Refining a minibinder against a Desulfotomaculum glycosyl transferase domain protein

The target is a glycosyl transferase family 1 domain-containing protein from Desulfotomaculum copahuensis: MVTENDKMLLKKINADINCYVIPNGVNISYFMPIEADEKIFPSIAYVSDMSGRHAIENIRNFYAHIFPLIKSAIPDIKLYLIGRNPAMEILKLSSDNSVVVTGYVDDIRLYLSRMTVFIAPMIIGTGIKNKVLEAMAMAKPIVTTSIGVQGIDVITGRDLIVANTINEFADSVIMLLNDEEQRKSLGLNARKLIEEKYSWNAITNELYSLFNDIINKLPK

The starting design is a 68-residue minibinder: SFKELIELLEDLFDVVPPSDDDDGSAEFYVRIKDKVFYMKMHENDDGIIVEVEEVPEEEYEEVKKKKE

Structure prediction before any mutation:
């Protein structure tokens, strides 16, 4: 049974302990919309530390099953795999002319500002939420899975697109690549949500509110 | 940042015991009315994990003495 008084609350594990999960904050002065001089169109971007088994599996699944459907519809698509420590399996994908593996980048914001659509095609793991929050803060159009936004209070079709099957994910990416107005609308709504609920100031206020609620709910 | 958040919260709590390590966690004690609460926070990729528990007055007093 899920309460709706907080965004990411996990009910207590035992009678004398309450355990809660609050989203990380985002530095909205650092992560903000940037107008790039040269856009890379059509492009999709995936951001992760690429040494982990979950990152490797998520990327391999996307590349093997989803990316071919997108490339069939949009033959000049570029897939950017952005992040440090790419495993050999990831590096080998750059033999495909449509795939760029960047490795470490000094300022991720400048890279993302040039990208058309941000993707988080998570089928396992939980480690991408900060990258999704940062992309939302930059007003990027996003396609992700439910796993990729677990614990983030989003509305699919307003803030970003949640797609959980191969065909849904591919179709959503293709639709966004072909619809500039939808990309702008999703990006603006995503940024607005971050400013309202996921800035460090908002997270601080949520922690104060959580603390007060815990006190008021304790047995007298 | 998470570290900056911890620094802000330290001003709101009565006792902040020293951390054993720099593992990105923090512990706090606060008295509210007649009750003492312990809070442990740490950050991971899923978010900020917050554990809150009411504790005995004796535990609070012991932590205050060690801060000396």
């Amino acid at each position: 049974m899920v309460t709706e008084n907080d965004k990411m609350l996990l009910k207590k594990i035992n009678a004398d302990i309450n355990c809660y999960v609050i989203p990380n904050g985002v530095n909205i002065s650092y992560f903000m919309p940037i107008e790039a001089d040269e856009k890379i169109f059509p492009s999709i971007a995936y951001v992760s530390d690429m040494s982990g088994r979950h990152a490797i599996e998520n990327i391999r699944n996307f590349y093997a099953h989803i990316f071919p459907l997108i490339k069939s519809a949009i033959p000049d698509i570029k897939l950017y795999l952005i992040g440090r420590n790419p495993a050999m399996e990831i590096l080998k994908l750059s033999s495909d002319n449509s795939v760029v593996v960047t490795g470490y980048v000094d300022d991720i914001r400048l890279y993302l500002s040039r990208m058309t659509v941000f993707i988080a095609p998570m089928i396992i793991g939980t480690g991408i939420k900060n990258k999704v929050l940062e992309a939302m803060a930059m007003a990027k159009p996003i396609v992700t899975t439910s796993i990729g936004v677990q614990g983030i209070d989003v509305i699919t079709g307003r803030d970003l697109i949640v797609a959980n099957t191969i065909n849904e994910f591919a179709d959503s990416v293709i639709m966004l690549l072909n619809d500039e107005e939808q990309r702008k609308s999703l990006g603006l709504n995503a940024r607005k949500l971050i400013e309202e609920k996921y800035s460090w100031n908002a997270i601080t206020n949520e922690l104060y509110s959580l603390f007060n609620d815990i006190i008021n709910k304790l047995p007298k | 940042s998470f570290k900056e958040l911890i620094e802000l919260l330290e001003d709101l709590f009565d006792v902040v015991p020293p951390s054993d390590d720099d593992d990105g966690s923090a512990e706090f004690y606060v008295r509210i009315k007649d009750k003492v609460f312990y809070m442990k926070m740490h950050e991971n990729d899923d978010g900020i994990i917050v554990e809150v528990e009411e504790v005995p007055e004796e535990e609070y007093e012991e932590v205050k003495k060690k801060k000396e």

The site has two parts. The target's strand from Asn18 to Ile22 pairs, backbone to backbone, with the binder's third strand. Beside it, a target helix presents a largely hydrophobic face, including Trp200, Thr204, Leu207, Tyr208, Phe211 and Ile215. The binder covers this with its first helix, the following loop and its sheet.

Every structure and outcome here is a computational prediction, not a measurement. Mutations are always in the binder, and each variant is built from and compared with the incumbent, the best design so far.

1. With K35N+E43R+I48E, predicted affinity falls sharply. In the starting design, binder Ile48 rests against target Ile22 and Trp200, and binder Glu43 hydrogen-bonds to target Asn24. The variant cannot be placed reliably on the target. Burying a carboxylate among nonpolar groups at position 48 is a plausible cause, though the other mutations may contribute.

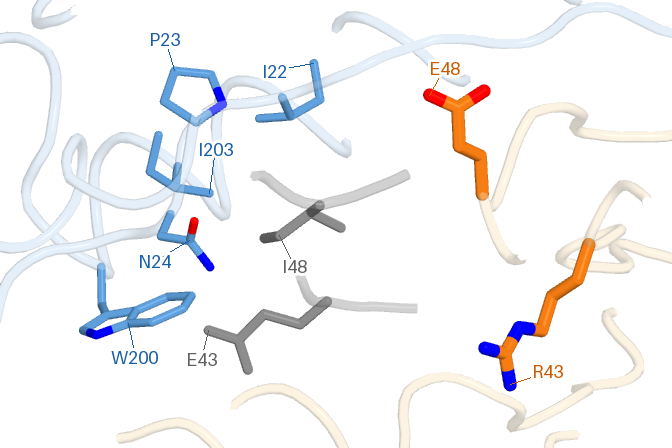
I48E and E43R overlaid on the earlier pose near target Ile22, Asn24 and Trp200, with old side chains gray, new ones orange and target residues blue. The close-ups each come from a single predicted structure, whose polar contacts are dashed; the text counts only contacts that most of the models share.

2. S1L+L9K+E53R is predicted to be deleterious. Binder Leu9 had touched target Leu207 and Tyr208, and now no dependable binding arrangement emerges. A charged lysine probably suits that greasy patch poorly, but it is not tested alone.

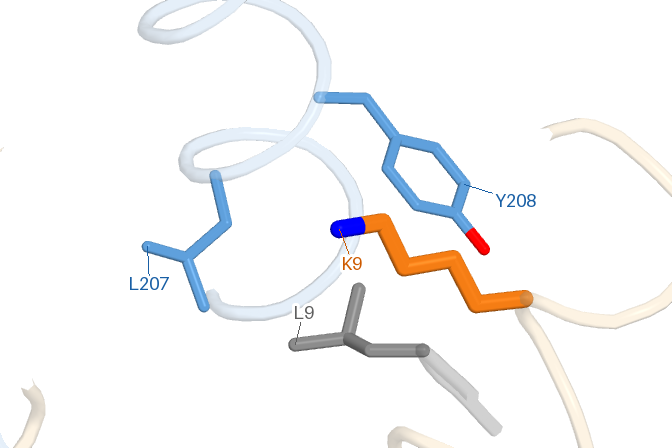
L9K overlaid on the earlier pose, beside target Leu207 and Tyr208.

3. F2V+L9M+N44K is predicted to be neutral, and the starting design stays. Binder Met9 meets target Phe211, where leucine met Leu207 and Tyr208, and binder Glu43 loses its hydrogen bond to target Asn24. Position 9 seems to tolerate another flexible hydrophobic residue.

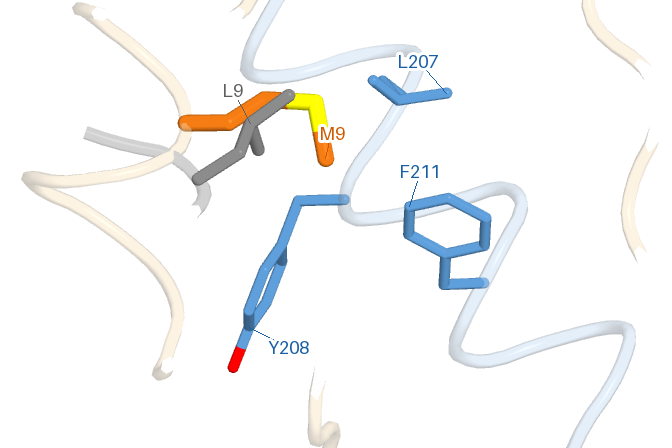
L9M with target Leu207, Tyr208 and Phe211.

4. S1G+L12M+V52I leaves predicted affinity about level and is not kept. Binder Ile52 retains valine's backbone pairing with target Asn18 and adds contact with Tyr20 and Phe211. Binder Met12 reaches target Thr204 as well as Tyr208. However, binder Ile48 loses its packing against target Ile22, which may offset these gains.

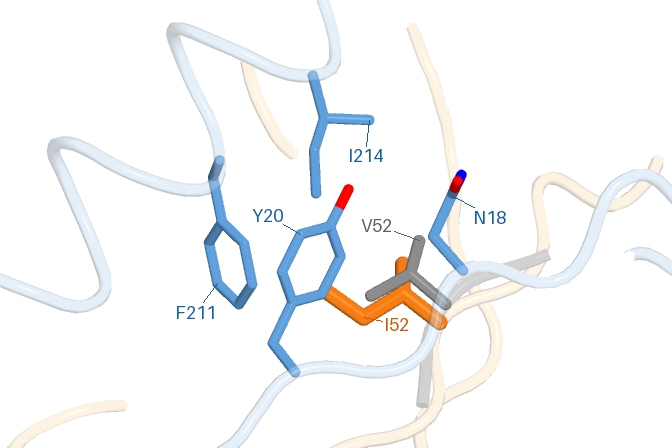
V52I with target Asn18, Tyr20, Phe211 and Ile214.

5. L8I+K35V+V52I is superior by the score and becomes the incumbent. Binder Ile8 lies against target Trp200 and Thr204, where leucine had no stable contact. Binder Val35 meets target Ile215 and Leu218, whereas lysine only grazed Pro219. Binder Ile52 reaches target Tyr20, Phe211 and Ile214. Broader hydrophobic coverage is the likely benefit, though variant 4 suggests that V52I may not suffice alone.

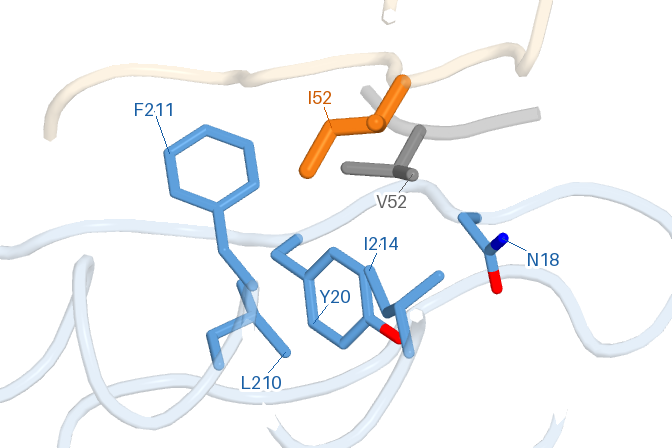
V52I among target Asn18, Tyr20, Leu210, Phe211 and Ile214.

6. With N44T+E53Q, predicted affinity rises, and both mutations carry forward. Neither position had a steady contact before. Now binder Thr44 merely brushes target Asn24, and binder Gln53 still has no partner, so direct contacts do not explain the gain. Elsewhere, binder Ile32 gains packing with target Tyr208, and binder Ile48 with target Ile22.

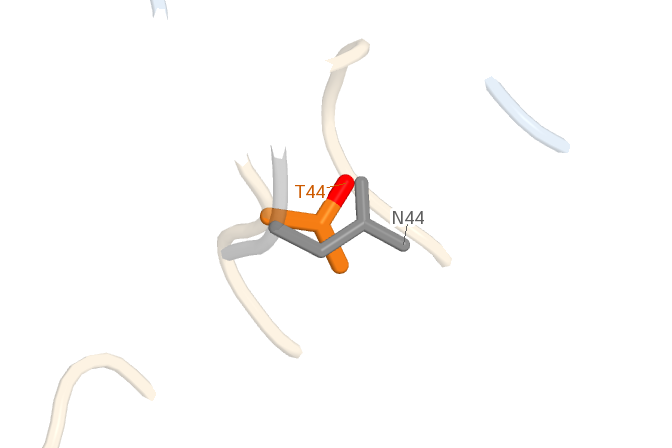
N44T, with no target residue near enough to draw.

7. F37T+M39H+E51A is far inferior by the score. In the incumbent, binder Phe37 covers target Phe211, Ile214 and Ile215, binder Met39 also touches Phe211, and binder Glu51 lies against target Cys19. The variant has no trustworthy placement. Losing the large aromatic ring may hollow out the hydrophobic interface, although the three effects cannot be separated.

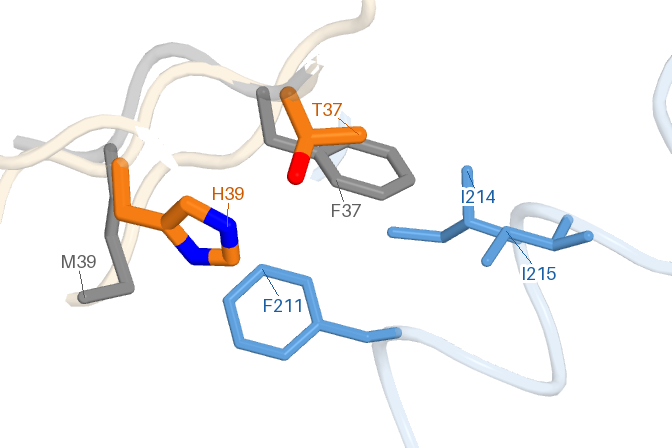
F37T and M39H overlaid on the earlier pose, facing target Phe211, Ile214 and Ile215.

8. I32V+M39T is predicted to be beneficial and is adopted. The smaller side chains keep their predecessors' partners: target Tyr208, Phe211 and Ile215 for binder Val32, and target Phe211 for binder Thr39. The binder's helix gains contacts with target Trp200, Asn201 and Thr204, so a less bulky sheet may let it settle closer.

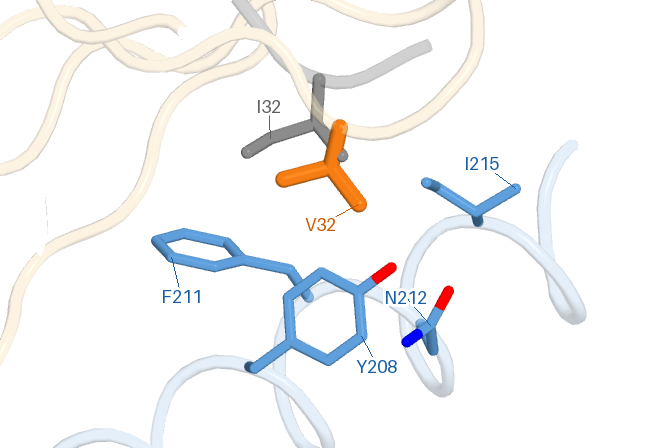
I32V with target Tyr208, Phe211, Asn212 and Ile215.

9. L5I+E43H+E54V raises predicted affinity and takes over as incumbent. Binder Ile5 keeps leucine's contact with target Trp200 but gives up Thr204, while binder positions 43 and 54 remain on the fringe. Binder Ile52 gains a further backbone hydrogen bond to target Asn18. That may help, but the mutated residues' own contacts offer no clear explanation.

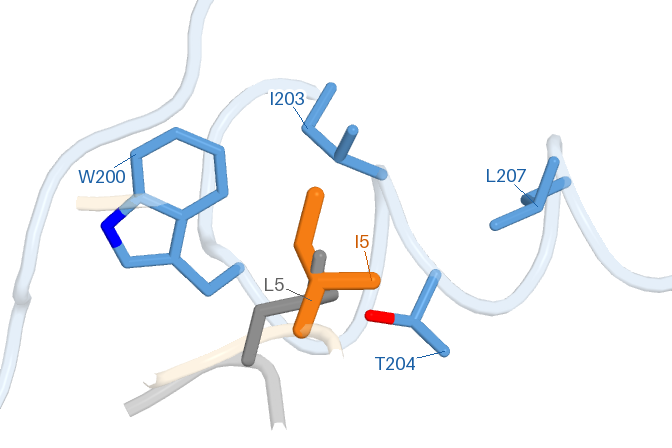
L5I with target Trp200, Ile203, Thr204 and Leu207.

10. I8A+D45R+V50I is predicted to be strongly deleterious. Shrinking binder Ile8 to alanine leaves contact with target Thr204 but removes Trp200 and Asn201, and binder Glu4 lets go of target Asn27. There are gains too: binder Arg45 hydrogen-bonds to target Thr126 and Ile128, and binder Ile50 adds target Leu207. A loosened helix may outweigh these, or the larger residues may introduce strain.

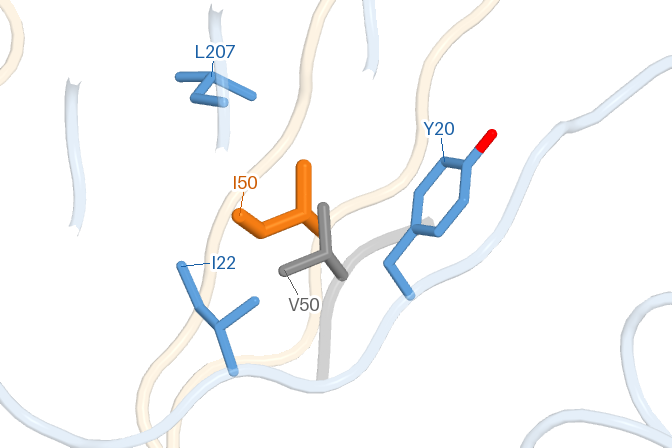
V50I with target Tyr20, Ile22 and Leu207.

11. F13Y+I49Q+E51D is superior by the score, and all three mutations are kept. Binder Asp51 settles against target Ile17, which glutamate only skimmed. Binder Tyr13 gives up phenylalanine's contact with target Tyr208, and position 49 stays peripheral. Meanwhile, binder Leu9 gains target Leu207 and Tyr208, and binder Glu10 forms a backbone hydrogen bond to Tyr208. A better-seated loop could account for the improvement.

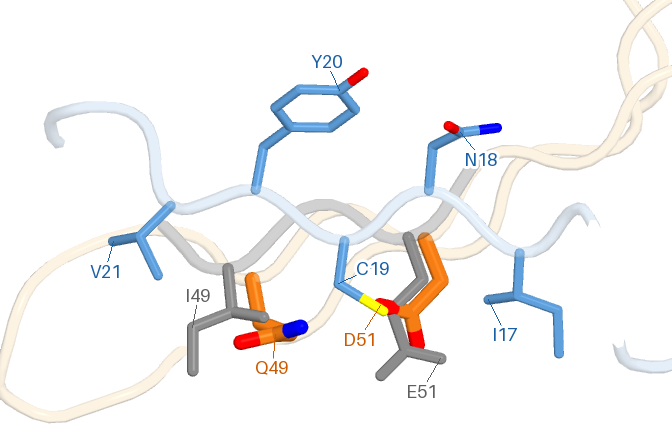
E51D and I49Q along target Ile17 to Val21.

12. With I48F+Q53E, predicted affinity falls. Binder Phe48 keeps the backbone pairing with target Ile22 but trades Asn24 and Trp200 for Ile203. Binder Glu53 loses the contact with target Ile17 that glutamine makes in the incumbent, and binder Ile52 loses its extra bond to target Asn18. Either the bulky ring or the restored charge could be disturbing the strand.

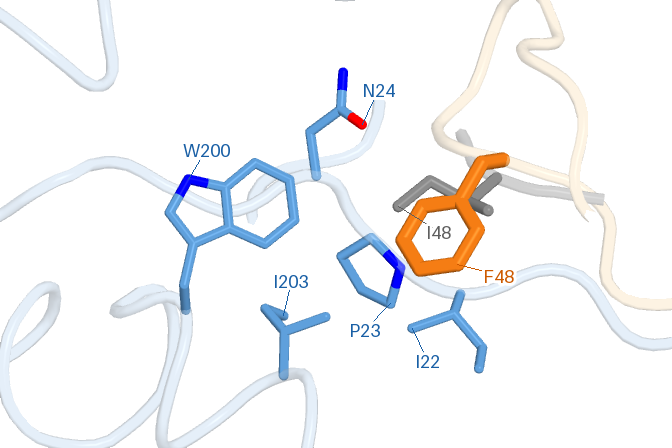
I48F with target Ile22, Pro23, Asn24, Trp200 and Ile203.

13. V32I+M41V+Q53W is predicted to be neutral, so the incumbent stands. Binder Ile32 touches target Tyr208, Phe211 and Ile215 just as valine does, and binder Trp53 keeps target Ile17. Binder position 41 loses only a faint contact with target Leu207. Largely unchanged partners fit the level outcome.

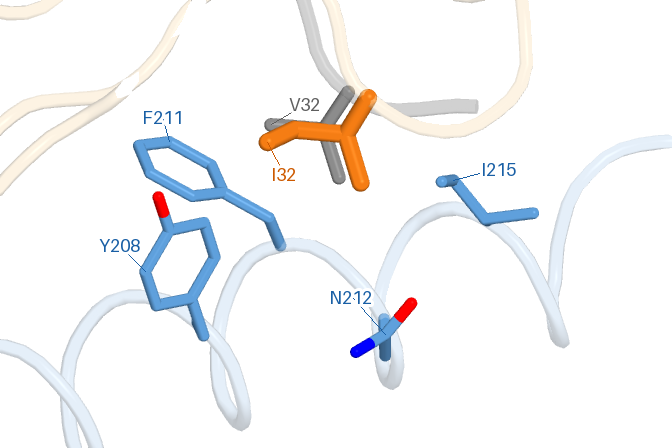
V32I with target Tyr208, Phe211, Asn212 and Ile215.

14. I8Y+Q53I is inferior by the score. Binder Tyr8 gains a hydrogen bond to target Asn205 but loses Trp200, while binder Ile53 still touches target Ile17. As in variant 10, the bond from binder Glu4 to target Asn27 disappears. The parallel suggests that isoleucine at position 8 helps seat the helix, though neither variant isolates it.

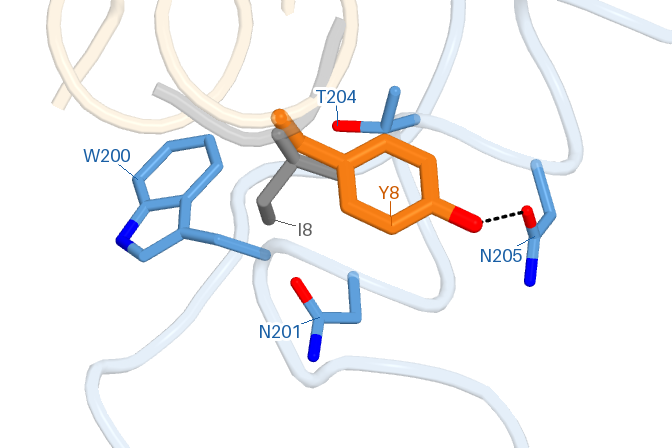
I8Y with target Trp200, Asn201, Thr204 and Asn205.

15. L9T+V32T+K33E lowers predicted affinity. Binder Thr9 keeps target Tyr208 but loses Thr204 and Leu207. Binder Thr32 drops target Tyr208 and Phe211 and scarcely reaches Ile215. Binder Glu33 lacks lysine's hydrogen bond to target Asn212 and its contact with Ile215. The polar threonines probably cover this hydrophobic face poorly, and the charge reversal may add to the cost.

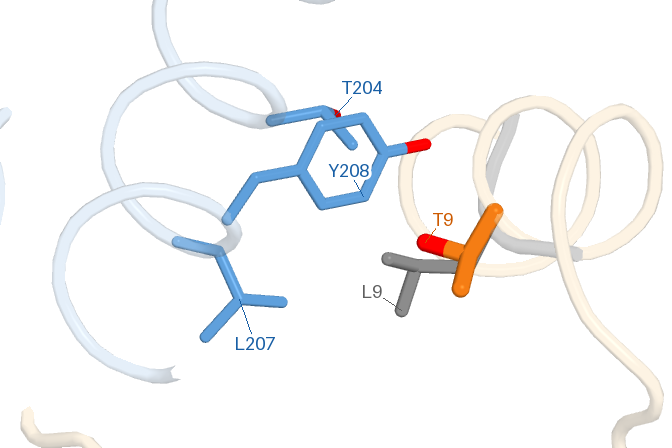
L9T with target Thr204, Leu207 and Tyr208.

The best design overall is variant 11, far superior to the start by the score and with a confidently predicted interface: SFKEIIEILEDLYDVVPPSDDDDGSAEFYVRVKDVVFYTKMHHTDDGIQVDIQVVPEEEYEEVKKKKE

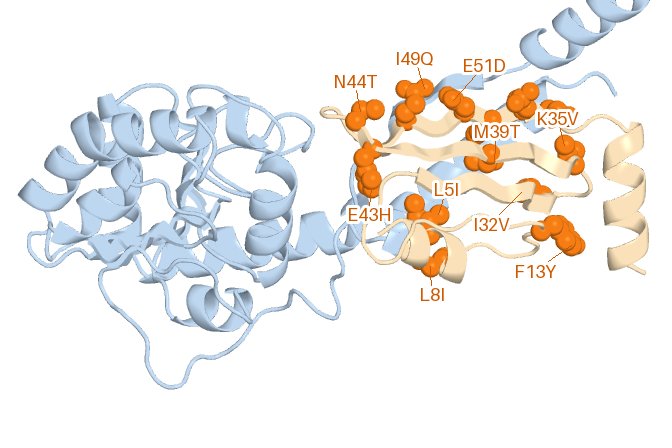
The final complex, with the target pale blue, the binder pale orange and side chains that differ from the start as orange spheres.

The predictions favor a binder that pairs with the target's strand while covering the neighboring helix with nonpolar side chains. Binder Ile48, Val50 and Ile52 make the backbone hydrogen bonds to target Ile22, Tyr20 and Asn18, and their branched side chains suit both strand geometry and packing. Binder Val30, Val32, Val35 and the aromatic Phe37 cover the region around target Phe211 and Ile215, with isoleucine also tolerated at position 32.

At the other end of the target helix, the favored binder residues are Ile5 and Ile8 against target Trp200, and a hydrophobe such as Leu9 against target Leu207 and Tyr208. Polar residues flank this core, with binder Glu4 bonding to target Asn27 and Trp200, and binder Lys33 to target Asn212.

Because mutations come in groups, what to avoid is an inference. The predictions disfavor variants with charged or polar residues at binder positions 9, 32, 37 and 48, aromatic rings at 8 or 48, or alanine at 8. They favor keeping the hydrophobic core well fitted over trading it for new hydrogen bonds at the rim.